# Side-chain edits in a minibinder against a PemK/MazF family toxin

The target is a type II toxin-antitoxin system PemK/MazF family toxin.

Target sequence: MDLQRYDVIKAKIKYQGEGSVQTKERPYVIVSNPIGTKHATIITVMPLTSKIKKTNMPVHGCLEANGENGLQLYSMVMGEQIITISKTEVMEKLGTIICKEDRRMIDQTCFNGLFFGTGYRLEEGTTCI

Starting binder: SQEEQERVLDALFAVGDAPLRRRFYREFVAEYGEAGVEAVVQGDDEAAEQMLRALDDFLRRNQ

The two are predicted to dock like this:
């Protein structure tokens, strides 16, 4: 599977809840370049959600679903939840973000997530513009 | 370039300590302005190298 930065992928990743390990399918945006690190088995990704809240936060950005990115619903990317996963956890490639403005938003959201991370307090927000 | 931008992202992700990354961000902006950060986001190679050197110096000063 050829993976590139700005690809939208579906993956199951483990997370800890109530003392057990659980997995959940969700879409992610790739923000690292797997090809650029030739031997890398890992990628850096940001999750996407269709539950749109707190859109005025610098760690969040919004994407319209379209045939290029492969999303089915209007989605929010969450930079504060940026993680590293194995390429083997990627289930499928849904599409690629092509729009220049969306790519800029993804880049900014990624940097904001790295700088402000989980220490950033989110308020319940208004609709994404 | 995309390659240089990715080097910056990998280096920042490797820090692992969000409060430490925030301190670096504040110091970097104080010296180079928010325009310096924006240039890295835009993929400017000189800006990316500048941030990488500044990060390396910052990490040496803080352990």
């Amino acid at each position: 599977m050829d993976l590139q930065r700005y690809d939208v992928i579906k993956a199951k990743i483990k997370y800890q809840g109530e003392g057990s390990v659980q997995t959940k399918e969700r879409p992610y945006v790739i923000v690292s370049n797997p090809i650029g690190t030739k031997h890398a088995t890992i990628i850096t990704v940001m999750p996407l959600t269709s539950k749109i809240k707190k859109t005025n936060m610098p760690v969040h950005g919004c994407l319209e679903a379209n045939g290029e990115n492969g999303l089915q619903l209007y989605s929010m990317v969450m930079g504060e939840q940026i993680i590293t996963i194995s390429k083997t956890e990627v289930m499928e490639k849904l599409g690629t973000i092509i729009c220049k403005e969306d790519r800029r938003m993804i880049d900014q959201t990624c940097f904001n997530g790295l700088f402000f991370g989980t220490g950033y307090r989110l308020e319940e927000g208004t609709t994404c513009i | 370039s995309q390659e240089e931008q990715e080097r910056v992202l990998d280096a920042l992700f490797a820090v692992g300590d969000a409060p430490l990354r925030r301190r670096f961000y504040r110091e970097f902006v104080a010296e180079y302005g928010e325009a310096g950060v924006e240039a890295v986001v835009q993929g400017d190679d000189e800006a990316a190298e500048q941030m990488l050197r500044a990060l390396d110096d910052f990490l040496r000063r803080n352990q």

Nothing here comes from an assay: all structures and effects on binding are computed.

## Round 1: Y25W

Y25W likely makes a poorer binder than the running best, here the starting design. Y25, on binder helix 2, lies against the target's F115 and F116. With tryptophan, the binder cannot be placed reliably. The double ring may be too bulky for this spot, and tyrosine stays.

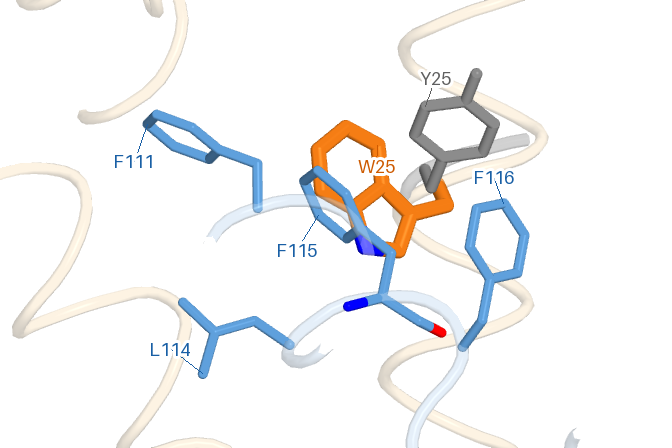
Y25W overlaid on the earlier pose, with the old side chain gray, the new one orange, and target F111, L114, F115 and F116 blue. Each close-up shows one of several predicted models, with close polar atoms joined by dashes; only those that persist from model to model count as bonds in the text.

## Round 2: V41L

The predicted change in binding for V41L is a decrease. V41, on binder helix 3, touches target Q108 and F111, while the leucine variant has no dependable docking. Leucine is also hydrophobic, so its longer reach or different branching may be the problem.

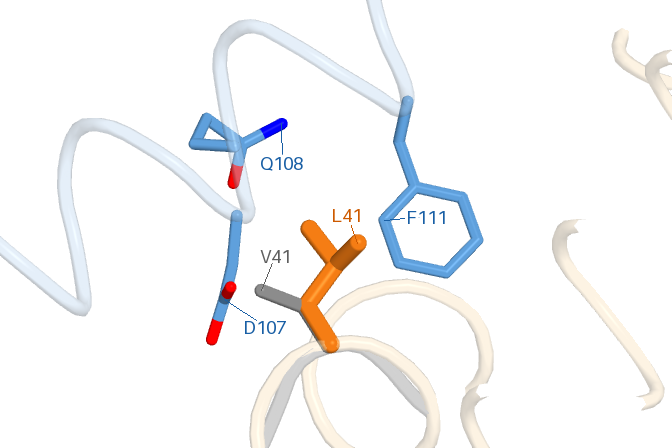
V41L overlaid on the earlier pose, beside target D107, Q108 and F111.

## Round 3: V40I/M51W

Predicted affinity after V40I/M51W stands below that of the running best. The binder's V40 (helix 3) meets target F111, and its M51 (helix 4) meets target F115. Both edits add bulk and could crowd these rings, but the new geometry is uncertain and neither edit can be blamed alone.

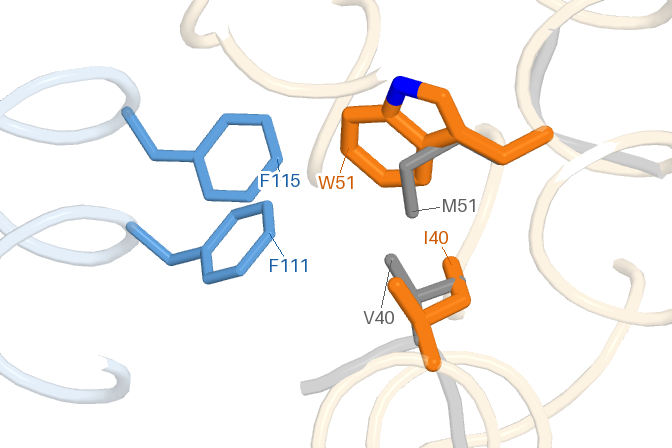
V40I/M51W overlaid on the earlier pose, with target F111 and F115.

## Round 4: Y25H

With Y25H, the design is expected to bind less well than the running best. Histidine offers target F115 and F116 a smaller, more polar ring, and no clear binding mode emerges. Since tryptophan also loses, the position seems to need tyrosine's particular size and character.

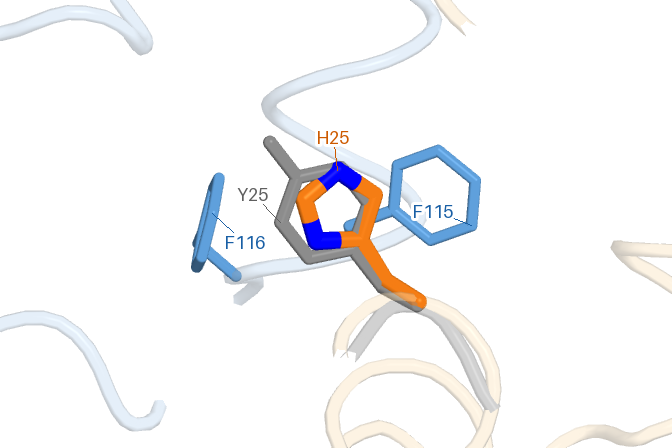
Y25H on the earlier pose, next to target F115 and F116.

## Round 5: V40M

For V40M, computed binding decreases. A compact valine against target F111 becomes a long, flexible methionine, whose contacts cannot be assigned with confidence. A preference for a short side chain would fit both this result and round 3.

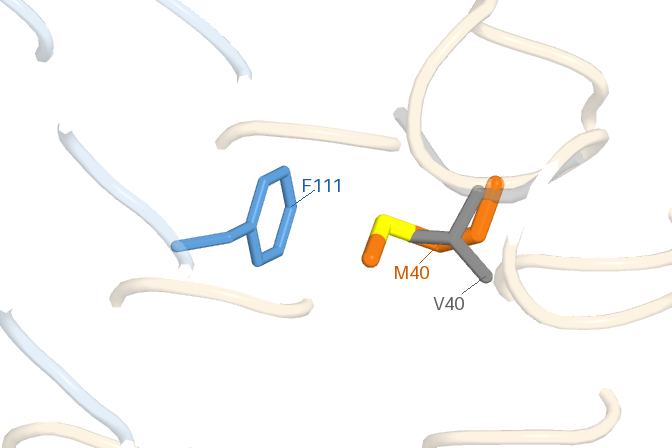
V40M on the earlier pose, next to target F111.

## Round 6: Q5L

Modelled affinity after Q5L stands above that of the running best. On binder helix 1, Q5 touches only target F111, whereas leucine also reaches D107 and Q108. A nonpolar side chain plausibly covers the ring and its neighbours' side-chain carbons better than an amide does.

The binder also shifts. Its Q2 now touches target R104 and hydrogen-bonds to D107, and its E6 hydrogen-bonds to target Y6. Meanwhile, binder F13 leaves target T84, and binder R21 loses its packing and backbone hydrogen bond with target L114. The gain may therefore reflect the whole rearrangement. Q5L is carried forward.

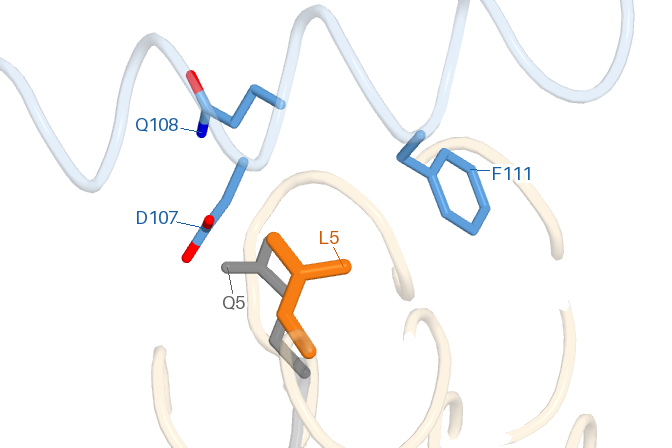
Q5L with the old binder overlaid on the new pose, beside target D107, Q108 and F111.

## Round 7: F13S/Y25L

F13S/Y25L likely gives a far poorer binder than the running best. F13, on binder helix 1, covers target V31, S32, T44, I82, C110 and L114, while binder Y25 rests on target F115 and F116. The variant has no trustworthy placement. Losing both rings probably removes too much packing surface, though the two effects cannot be separated.

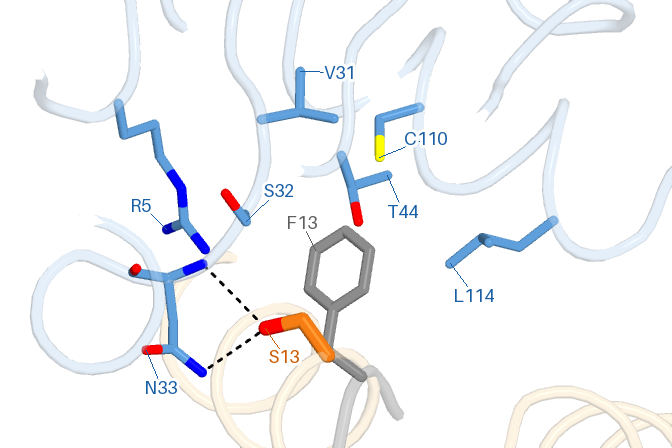
F13S among target R5, V31, S32, N33, T44, C110 and L114.

## Round 8: V41N

V41N brings a large decrease in predicted binding. Binder V41 sits against target Q108 and F111, and its backbone hydrogen-bonds to Q108. Asparagine's contacts are unresolved, but its polar amide is presumably a poor partner for the ring. Together with V41L, this suggests that both shape and hydrophobicity matter.

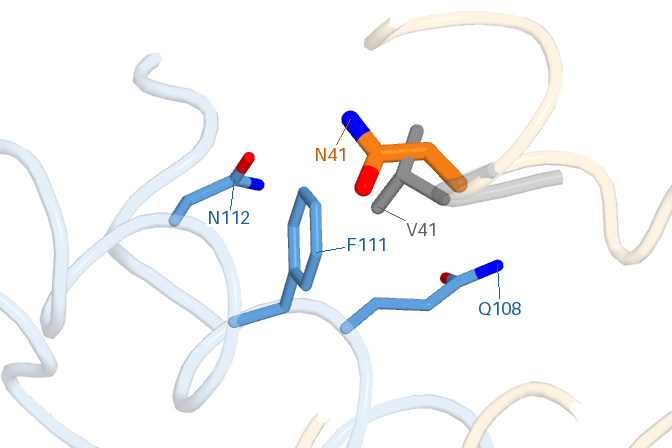
V41N on the earlier pose, with target Q108, F111 and N112.

## Round 9: D10T

Expected affinity after D10T stands far below that of the running best. D10, on binder helix 1, forms a salt bridge with target R5 and touches N33. The threonine variant yields no convincing complex. Being neutral, threonine cannot pair its charge with arginine, which is a plausible cause.

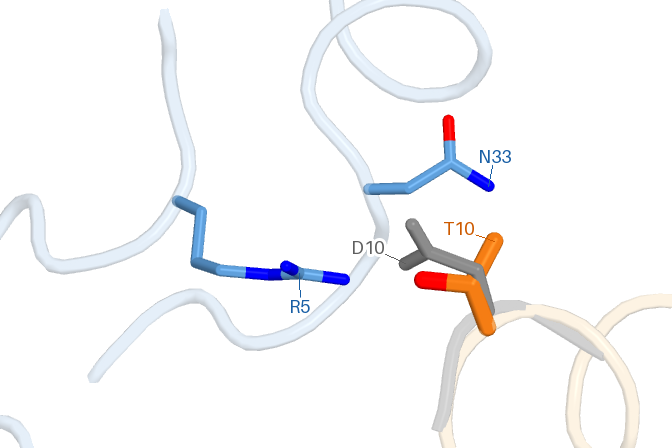
D10T on the earlier pose, with target R5 and N33.

## Round 10: L12V/V37W

The L12V/V37W design is predicted to be a much poorer binder than the running best. Binder L12 (helix 1) nestles among target F111, L114 and F115, and binder V37 (helix 3) also meets F111. Shortening one may open a gap and enlarging the other may cause a clash, but there is no reliable structure to show either.

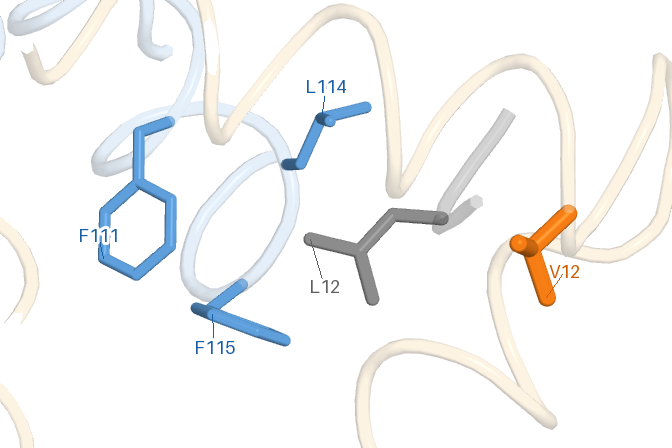
L12V on the earlier pose, among target F111, L114 and F115.

## Round 11: E6Y/R21Y

For E6Y/R21Y, modelled binding decreases sharply. Binder E6 (helix 1) hydrogen-bonds to target Y6 but lies near the like-charged D107. Binder R21 (helix 2) only grazes target L114 and F115. Neither new tyrosine can be located with confidence, and the old contacts do not explain so large a loss.

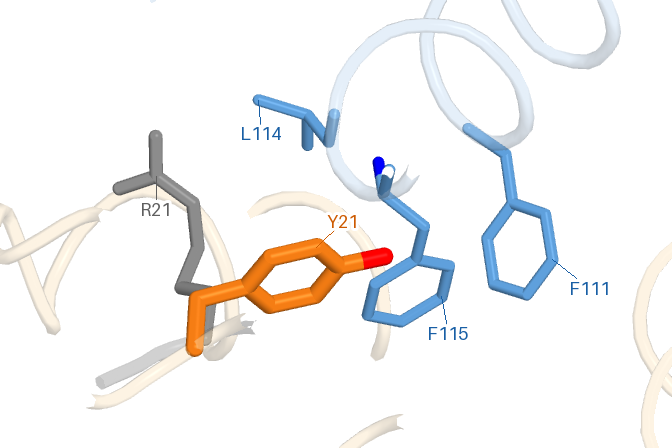
R21Y on the earlier pose, near target F111, L114 and F115.

## Round 12: F13I

Predicted affinity after F13I stands far above that of the running best. Of the broad target patch that phenylalanine covers, isoleucine keeps only V31 and L114. Elsewhere, binder E6 gains a salt bridge to target R5, and binder R21 again leans on target L114 and hydrogen-bonds to its backbone. Binder Q42 loses a backbone hydrogen bond to target R104.

Touching more residues is evidently not always better. A smaller side chain that remains hydrophobic, unlike the serine of round 7, may let its neighbours settle more favourably. F13I joins Q5L in the running best.

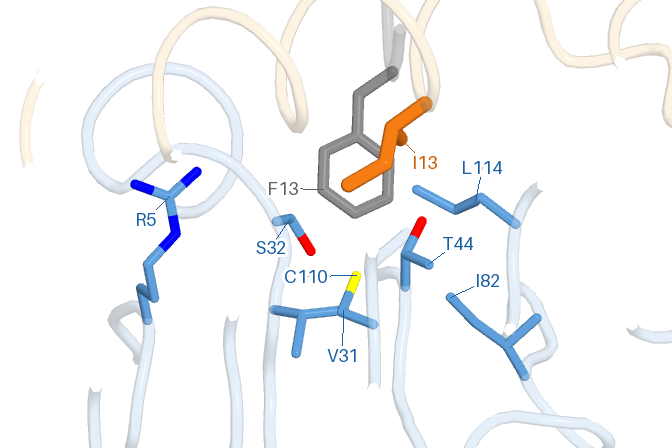
F13I among target R5, V31, S32, T44, I82, C110 and L114.

## Round 13: D10M/R21W

D10M/R21W is expected to make a far poorer binder than the running best. Binder D10 pairs with target R5 and hydrogen-bonds to N33, while binder R21 bonds to the backbone of target L114. The variant's docking is uncertain. Replacing both charged groups with hydrophobic ones probably forfeits these polar links, although each edit's share is unknown.

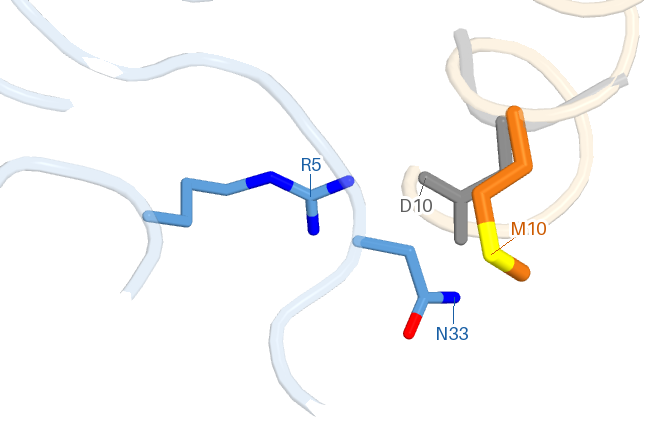
D10M on the earlier pose, near target R5 and N33.

## Round 14: L9W

The computed change in binding for L9W is a steep decrease. L9, on binder helix 1, fits against target D107, C110 and F111. No credible arrangement is found with tryptophan, which may simply be too large to sit between the two helices.

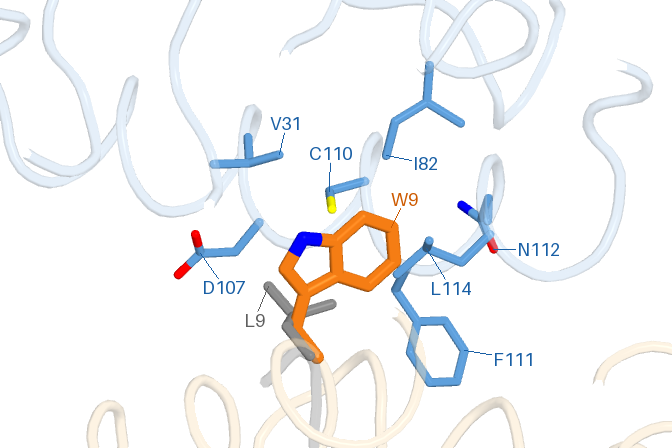
L9W on the earlier pose, among target V31, I82, D107, C110, F111, N112 and L114.

## Round 15: L9A

Modelled affinity after L9A stands far below that of the running best. Leucine's packing with target D107, C110 and F111 gives way to faint contact with C110 and L114, and the binder moves. Alanine apparently underfills the space that tryptophan would overfill.

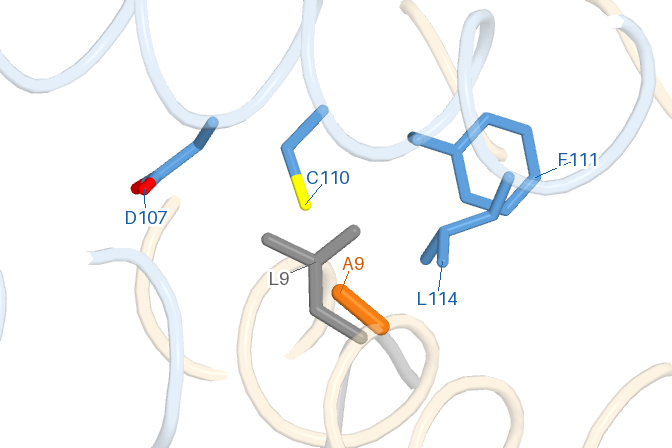
L9A beside target D107, C110, F111 and L114.

## Round 16: E6L/L9I

E6L/L9I is predicted to give a better binder than the running best. Binder position 6 gives up its salt bridge to target R5 and its hydrogen bond to target Y6. It also stops holding a negative charge near target D107, and the leucine lies against R5 and D107 instead. Binder I9 keeps leucine's target partners, D107, C110 and F111.

Relief of charge repulsion may outweigh the lost polar bonds, or isoleucine may fit more snugly. Neither edit is tested alone, and both are carried forward.

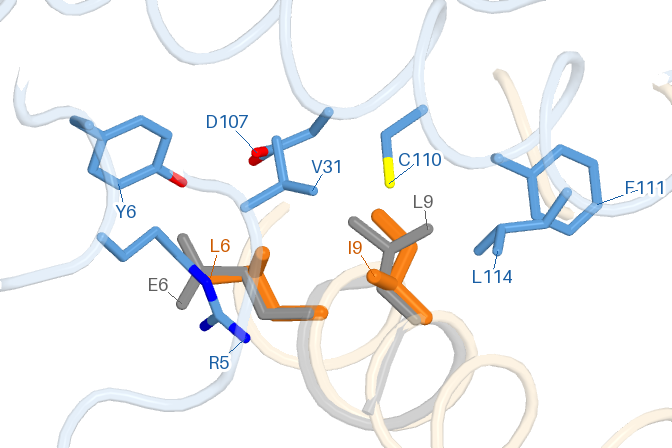
E6L/L9I with target R5, Y6, V31, D107, C110, F111 and L114.

## Round 17: M51Y

For M51Y, predicted binding decreases greatly. From binder helix 4, M51 spans target F111 and F115, while the tyrosine variant has no well-defined placement. Flexible methionine may adapt to these rings where a rigid aromatic cannot, which would also fit the loss with V40I/M51W.

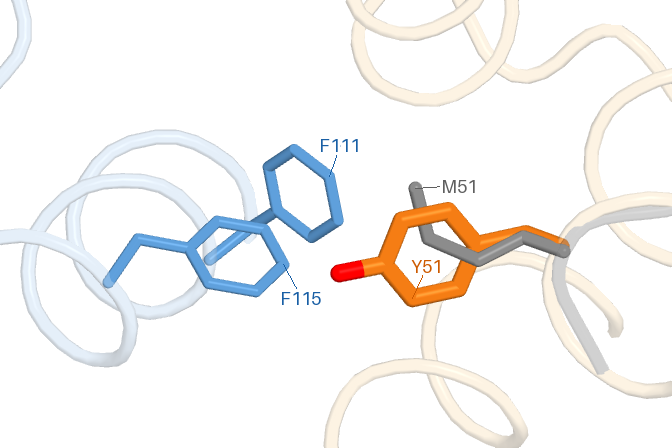
M51Y on the earlier pose, beside target F111 and F115.

## What this target wants from a binder

The best design overall carries Q5L/E6L/L9I/F13I. It is predicted to bind far better than the start, and its interface is modelled with confidence.

Final sequence: SQEELLRVIDALIAVGDAPLRRRFYREFVAEYGEAGVEAVVQGDDEAAEQMLRALDDFLRRNQ

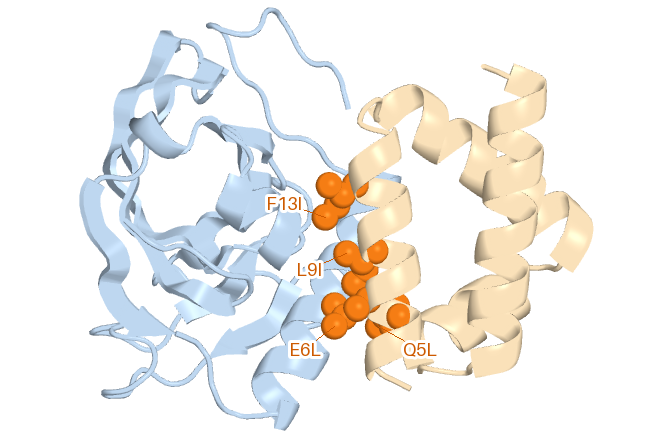
The final complex, with the target pale blue, the binder pale orange, and side chains that differ from the start as orange spheres.

The predictions favor closely fitted hydrophobic cover for target F111, L114, F115 and F116. On binder helix 1, that means medium aliphatic side chains: L5, I9 and L12 join V8 around target F111, and I13 ends up against target S32, T44 and L114. Binder helix 3 presents the compact V37, V40 and V41 to F111. The binder's F24, Y25 and flexible M51 cover target F115, with Y25 also reaching F116.

Around this core, the favored design keeps binder D10 paired with target R5 and binder R21 bonded to the target L114 backbone, although R21 is only ever edited alongside another position. Binder Q2 and Q42 hydrogen-bond to target D107 and R104, respectively. At binder position 6, near the target's acidic D107, leucine is preferred to glutamate, at least in combination with I9.

The predictions argue against bulky aromatics at binder positions 9, 13 and 51, alanine at 9, longer side chains at 40 and 41, and a polar amide at 41. They also disfavor swapping Y25 for tryptophan or histidine, and removing the charge from D10.